A surface studded with arginines sets a binder an awkward chemical problem. Their charged groups are already well served by water, and a partner must repay whatever hydration it strips away while also fitting the aromatic rings and small polar groups between them. Such a site was the target here, on the methylated-DNA--protein-cysteine methyltransferase of Chlamydomonadales.

The target sequence was: MAKRKRAERTEDAGKPNRPPTEFEERLYQLCKCIPAGKVSTYGALSAVLKSSPRAVGQALRRNPFAPVVPCHRVVASDMEIGGFSGGWGVSDPNVQRKRKLLEEEGIEFDGSVVRRTAALNAEELGRLLAEAK

The starting design, a helical minibinder of 75 residues, was: QIDEELFDAFFEEFFEKHPDIEDVDDYADRFMAAYDALLDDDDEDAFDEESDELWDAIRERVREKWREFQRRRRQ

Predicted structure:
């Protein structure tokens, strides 16, 4: 197992036990629109929110409402599984948990890559968000 | 790696433009979105392990400097 920096990154900022910020509320609402068996990407969410993939990814890492807010359904734009709860790499326990959650929902992998047919783009997310209102 | 000169210049401008934000985390969220837009990054794979670590560090610096500047402002 590769040595992790998790202890050094200890989540001192942690999962917040404060009310979500305005941005976090918008993000969580959008993330809830991703149904089981589908995924989306940090880029697609950021396009809908008019933000950035980095801001989205960081905020999803802070999500204290998993799996009700299904942050495990968000992957990198190249369909790589990406990080989860501050963990990175296919051997990381948190990434393995993310993979297991996706597999239980019917997502198929080729190695660590999610099949692109499961991915929702920004237009599809925007429509789902509009319909949920 | 944080571009210190760009960060400091942008922080000072952003702080002056948003005098009424009272919550450090609301401030940080708004700062992060604006700062990332300033960097004009076209990388579709912008969120990866390296960027996670960097942006976590940027967010912490924003929170620290906001508290410092708020203290000075109240003097």

All structures and all changes in binding were computed, and none was checked by experiment. Each candidate was made from the best design so far, called the parent, and compared with it.

The first candidate carried F47P, D52E and W55D. The binder's loop residue Phe47 had touched target Tyr42, Gly57 and Trp88. On helix 3, Asp52 had paired with target Arg61 and hydrogen-bonded to Gln58 and Trp88, while Trp55 lay against target Arg54 and Gln58. Weaker binding was computed. The complex could not be modelled reliably, so no single swap could be blamed.

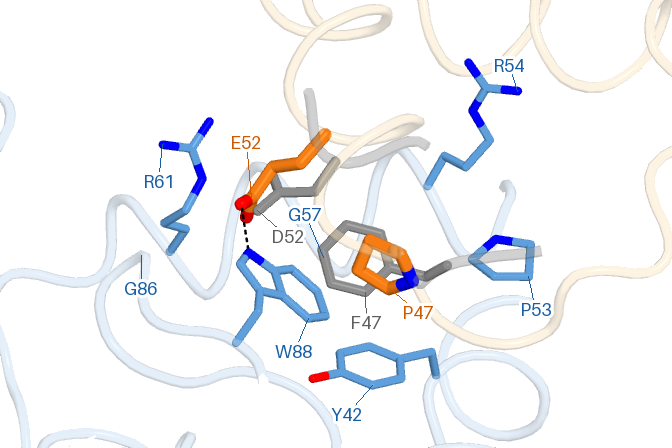
D52E and F47P near target Tyr42, Arg61 and Trp88, with old side chains gray, new ones orange and target residues blue. These views use one predicted model apiece and draw its polar contacts as dashes; only those that persist from model to model count as bonds in the text.

D25H, D29S and D36E altered helix 2, whose three aspartates had formed salt bridges with target Arg18, Arg62 and Arg54, respectively. Through these swaps, predicted affinity fell sharply. The new geometry was uncertain, but removing two charges that faced arginines was a plausible cause.

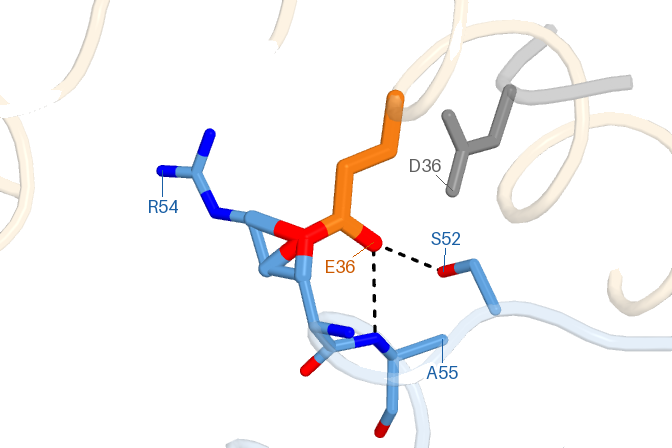
D36E beside target Ser52 and Arg54.

D36N and D52Q replaced the partners of target Arg54 and Arg61 with amides, while E44A shortened a loop residue that grazed target Ser77. With these in place, modelled binding was weaker than the parent's. No dependable structure emerged, though amides can offer only hydrogen bonds where carboxylates made salt bridges.

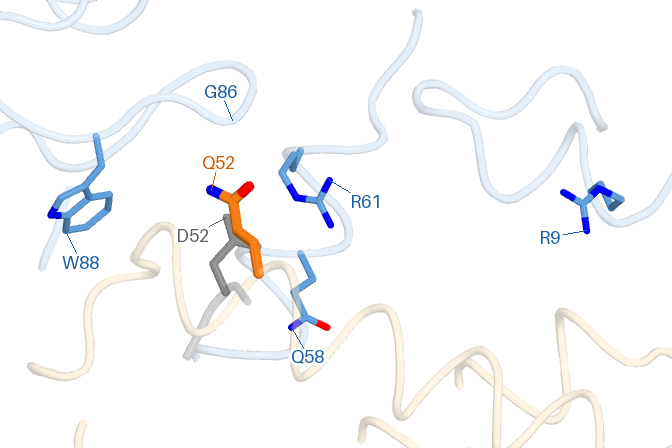
D52Q among target Gln58, Arg61 and Trp88.

D29M removed an aspartate that hydrogen-bonded to target Thr21 and paired with Arg62, and W55N removed the ring lying on target Arg54 and Gln58. The predicted effect was strongly unfavorable. With the binder's placement unresolved, either loss might have been responsible.

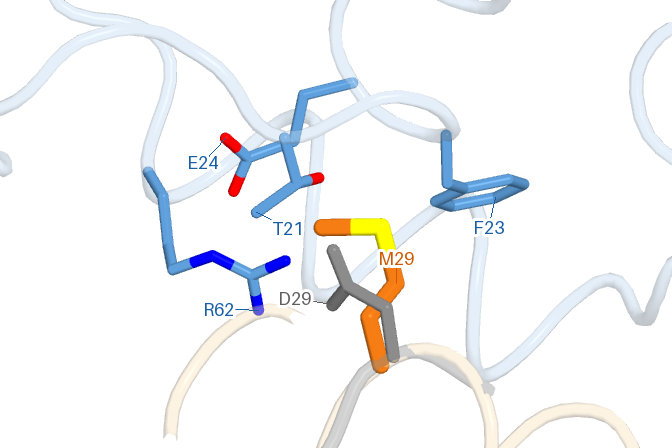
D29M, overlaid on the parent's pose, near target Thr21, Phe23 and Arg62.

D29L, E44F and D52N neutralized the acids next to target Arg62, Ser77 and Arg61, respectively. The combination was judged likely to be detrimental to binding. Its contacts could not be established, but giving up two salt bridges probably counted against it.

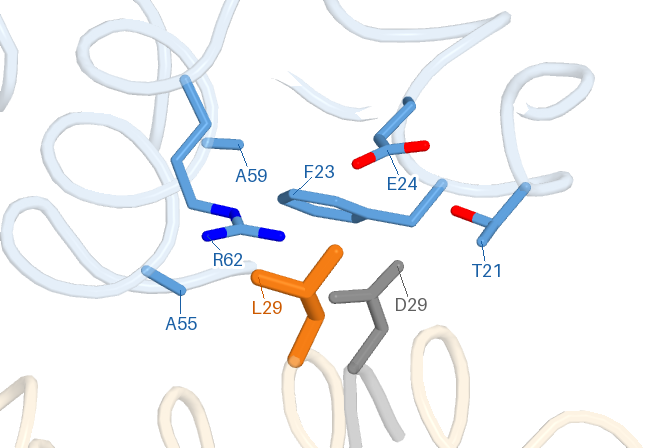
D29L near target Thr21, Phe23 and Arg62.

D25Y, D29M and D36H put larger side chains where helix 2 had paired with target Arg18, Arg62 and Arg54. The computed effect on binding was highly unfavorable. No trustworthy pose was found; presumably bulk could not stand in for the set of negative charges.

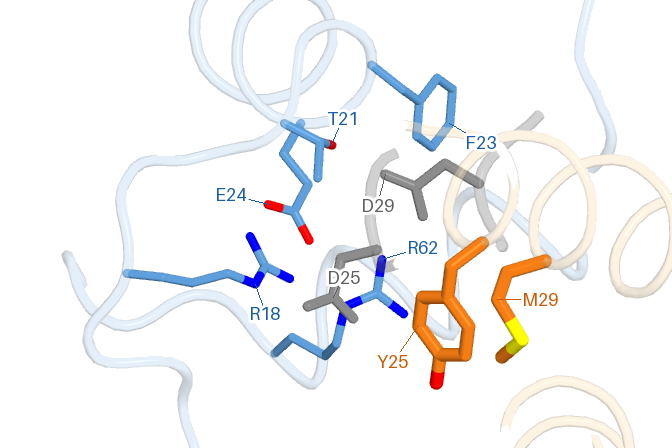
D29M and D25Y, overlaid on the parent's pose, near target Arg18, Thr21 and Arg62.

In the binder's loop, D41W changed a residue with no lasting contact, and F47S removed the ring that met target Tyr42, Gly57 and Trp88. The calculation gave weaker binding. Trp41 reached target Arg54, but Ser47 only brushed target Trp88, and binder Asp52 lost a backbone hydrogen bond with target Gln58. The lost aromatic packing may have outweighed the gain.

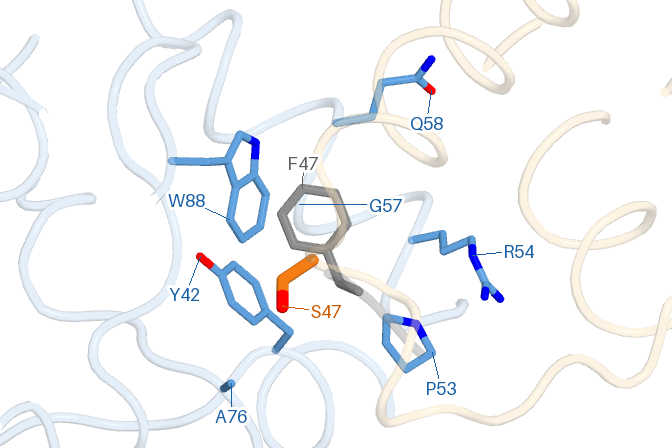
F47S near target Tyr42, Gly57 and Trp88.

D45Y, E49P and S51Q came together. Loop residue Asp45 had hydrogen-bonded to target Ser77, close to the like charge of Asp78, while on helix 3 Glu49 touched target Trp88 and the binder's Ser51 touched target Arg54. So modified, the binder rose in predicted affinity and became the parent. Tyr45 packed against target Tyr42, Pro49 kept the Trp88 contact, and binder Glu44 took over the bond to Ser77, although binder positions 47, 51 and 52 lost contacts. Trading charge repulsion for aromatic packing may have helped, but no swap was tested alone.

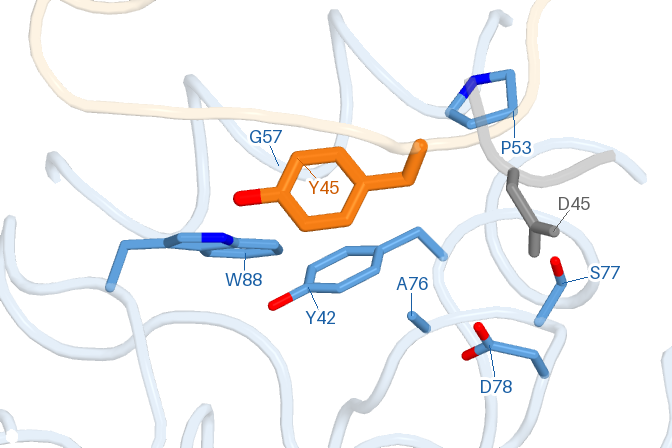
D45Y near target Tyr42, Ser77 and Asp78.

Y45E and F47P removed the loop rings that met target Tyr42 and skimmed Gly57 and Trp88, while D52R reversed the charge facing target Arg61. With these swaps, expected binding was far weaker than the parent's. The arrangement was indeterminate, though repulsion between arginines was a reasonable suspect.

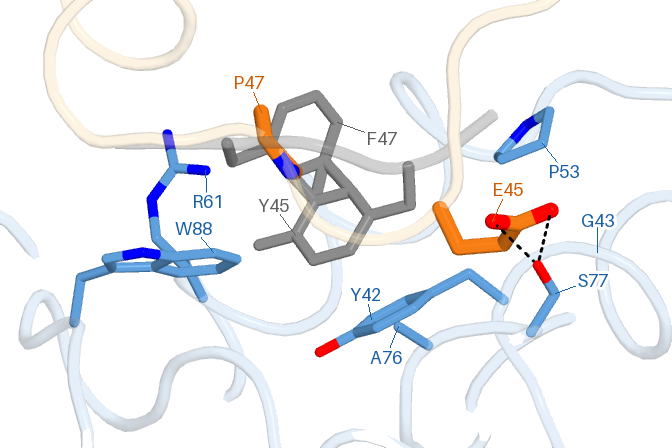
Y45E and F47P near target Tyr42, Ser77 and Trp88.

Y45F, D52E and W55S changed residues resting on target Tyr42, Arg61 and Arg54, respectively. Their predicted effect was markedly unfavorable, and no credible complex was obtained. Both candidates that lengthened binder Asp52 and put a small polar residue at 55 had now lost ground, leaving those two causes entangled.

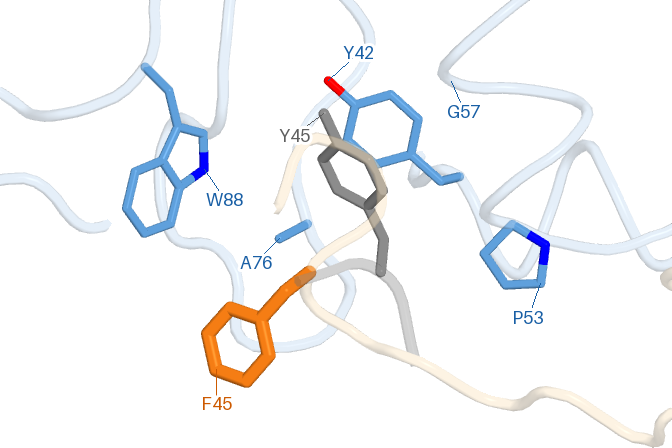
Y45F beside target Tyr42, Pro53 and Gly57.

D26N, D56A and R59Q each removed a charge. Binder Asp26, on helix 2, had bonded to the backbone of target Glu22; on helix 3, Asp56 had paired with target Arg61, and Arg59 sat near target Arg18 and Arg62. The set was rated likely to harm binding. Asn26 kept its bond and Gln59 gained one to target Arg62, but the binder shifted and its Glu44 released target Ser77. The missing salt bridge at 56 may have cost more than the relief of repulsion returned.

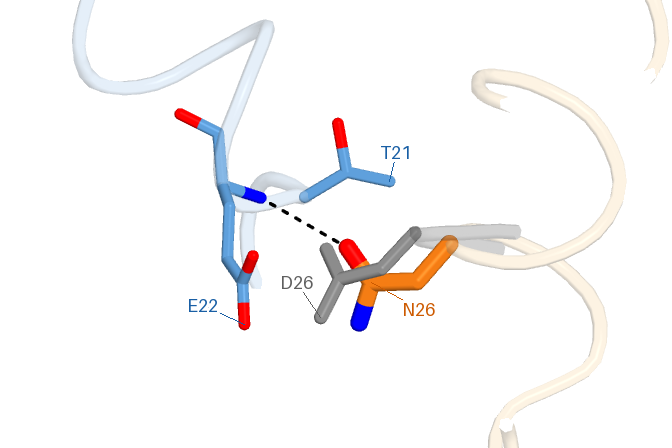
D26N beside target Thr21 and Glu22.

D36L replaced the aspartate that bonded to target Ser52 and Arg54, and D41L changed a loop residue without a regular partner. The modelled effect was severely unfavorable. Leu36 still lay against Arg54, and Leu41 found nothing. Because leucine can make neither polar interaction, position 36 was the likelier source of the penalty.

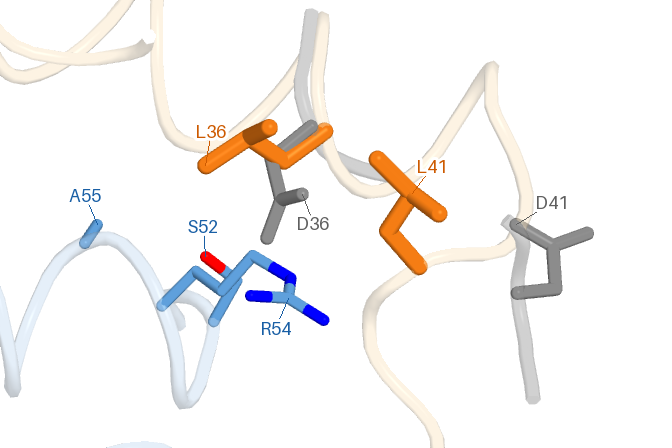
D36L and D41L with target Ser52, Arg54 and Ala55.

The next swaps were E4Y, A33I and D43G. Glu4, on helix 1, had made no stable contact, Ala33 on helix 2 touched target Ser51, and loop residue Asp43 paired with target Arg54. Tighter binding was computed, and all three were carried forward. Ile33 spanned target Phe23, Ser51 and Ala55, and binder Phe47 reached target Gly82. Tyr4 stayed unengaged, and Gly43 merely grazed target Pro53. Fuller nonpolar packing plausibly outweighed the surrendered salt bridge.

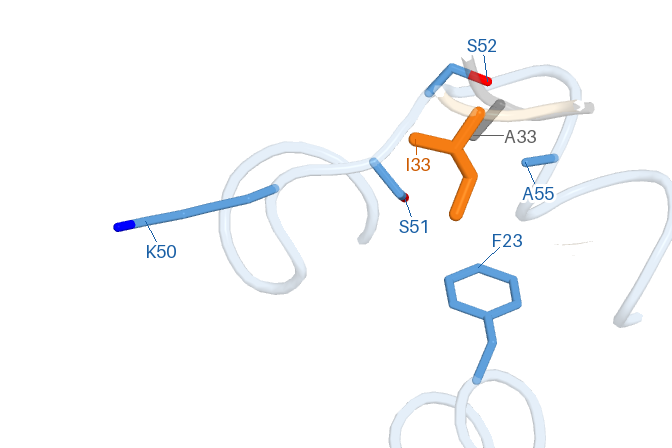
A33I among target Phe23, Ser51 and Ala55.

D26S, D56E and R59K revisited the residues that bonded to target Glu22, paired with Arg61, and lay near Arg18 and Arg62. Through these changes, predicted affinity dropped steeply. Ser26 lost the backbone bond, Glu56 made no salt bridge, and Lys59 still faced target Arg62, while binder Phe47 left target Gly82 and Gly83 for Arg61. Keeping the charge at 56 apparently did not ensure the geometry for pairing.

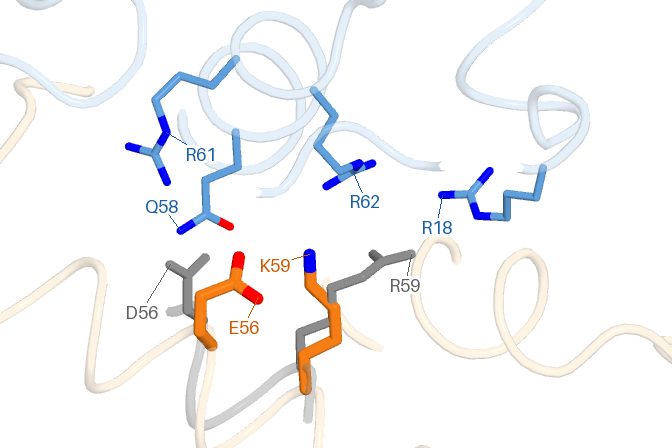
R59K and D56E near target Gln58, Arg61 and Arg62.

D36L, which removed the bonds to target Ser52 and Arg54, was then combined with A57E at a helix 3 position lacking steady contacts. With both present, computed binding was much weaker than the parent's. The pose was unreliable, but a second large loss involving Leu36 strengthened the case for aspartate there.

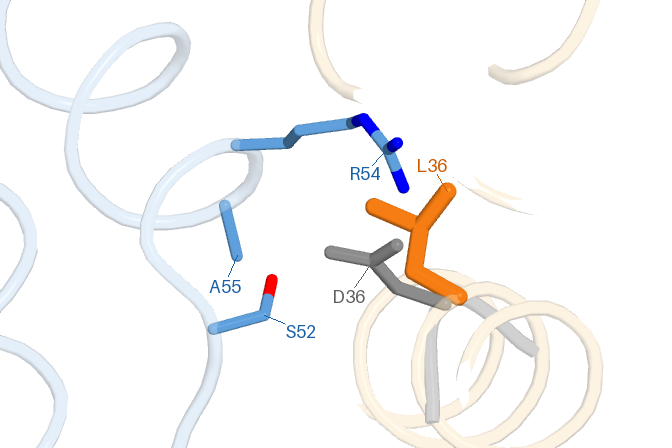
D36L, overlaid on the parent's pose, beside target Ser52 and Arg54.

D25Y replaced the partner of target Arg18, while Y45D and F47P removed rings that together covered target Tyr42, Pro53, Arg54, Gly57, Gly82, Gly83 and Trp88. The trio was predicted to be roughly neutral for binding, and the parent was retained. In a shifted pose, Tyr25 leaned on target Arg18, Asp45 scarcely reached target Pro53, and Pro47 met target Tyr42 and Gly57. The contacts did not explain why so much loss was tolerated.

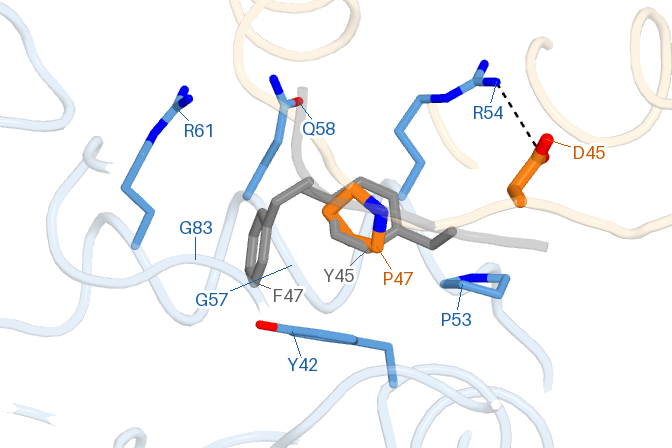
Y45D and F47P near target Tyr42, Pro53 and Gly57.

D48T changed a loop residue with no settled contact, and W55L reduced the side chain lying on target Arg54 and Gln58. The predicted effect was favorable, and this candidate became the parent. Thr48 packed against target Trp88, while Leu55 kept the Arg54 contact and made a backbone hydrogen bond with Gln58. Binder Asp56 and Arg59 also engaged target Gln58 as Asp52 released it, and binder Gln51 reached target Arg54. A smaller nonpolar residue may have let helix 3 settle, although the threonine could equally have contributed.

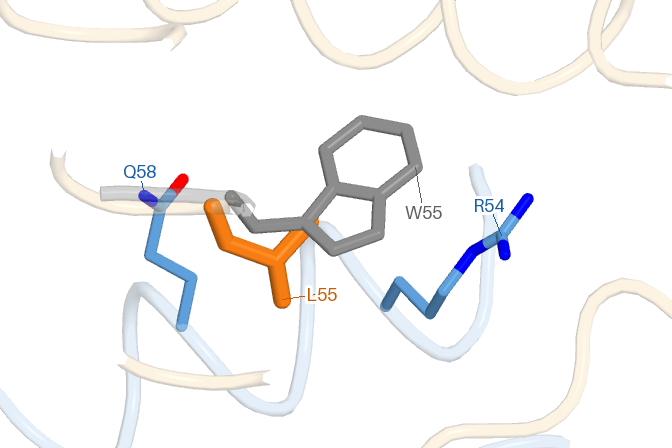
W55L beside target Arg54 and Gln58.

D25Y again removed the salt bridge to target Arg18, now with A46G at a loop position lightly touching target Trp88. The computation returned weaker binding. Tyr25 rested on Arg18, but the binder moved, parting its Tyr45 from target Tyr42 and its Phe47 from target Gly82. Lost charge or a more flexible loop could have been the cause.

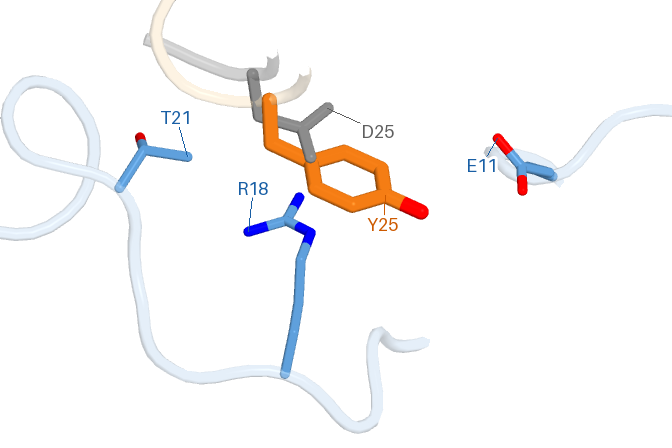
D25Y near target Arg18 and Thr21.

Y45D removed the ring covering target Tyr42, Pro53, Arg54 and Gly57, while D42E and R61I changed unengaged residues in the binder's loop and helix 3. With this modification, predicted affinity fell. The pose shifted, Asp45 displaced binder Glu44 as the partner of target Ser77, and binder Phe47 left target Gly82 and Gly83. Poorer loop packing was a possible reason, though Y45D had earlier been tolerated in other company.

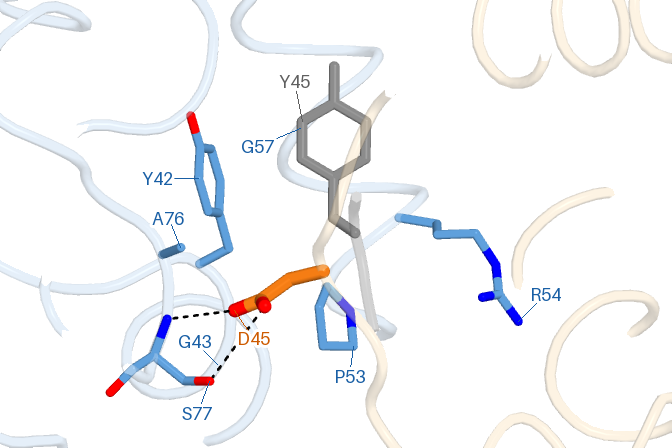
Y45D near target Tyr42, Ala76 and Ser77.

The best design thus carried E4Y, A33I, D43G, D45Y, D48T, E49P, S51Q and W55L. It was predicted to bind far better than the starting design, through a confidently modelled interface.

Its sequence was: QIDYELFDAFFEEFFEKHPDIEDVDDYADRFMIAYDALLDDDGEYAFTPEQDELLDAIRERVREKWREFQRRRRQ

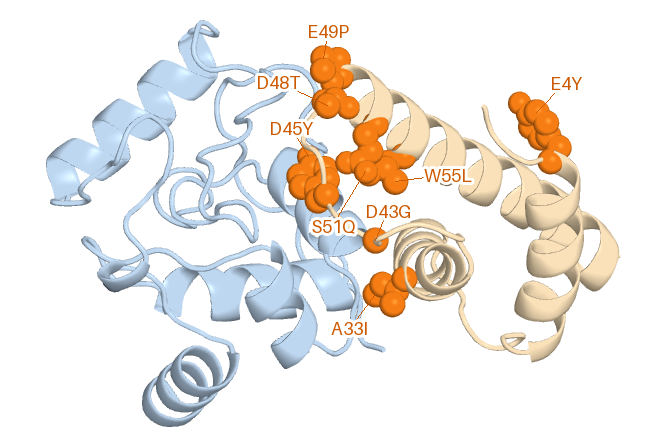
The final complex, with the target pale blue, the binder pale orange and the side chains that differ from the start as orange spheres.

For this target, the predictions favored a binder that met the arginines with short carboxylates: Asp25 for target Arg18, Asp29 for target Arg62, Asp36 for target Arg54 and Ser52, and Asp52 and Asp56 for target Arg61. The evidence was strongest at position 36, though every assignment rested on grouped swaps. Between the charges they favored fitted packing, with isoleucine at 33 against target Phe23, leucine at 55 along target Arg54, aromatic rings at 45 and 47 around target Tyr42, and threonine and proline at 48 and 49 against target Trp88.

They generally disfavored candidates that neutralized or reversed those aspartates, lengthened them to glutamate, or placed a small polar residue at 55. Not every acid was needed, however, since those at binder positions 43, 45, 48 and 49 were all given up as predicted binding improved.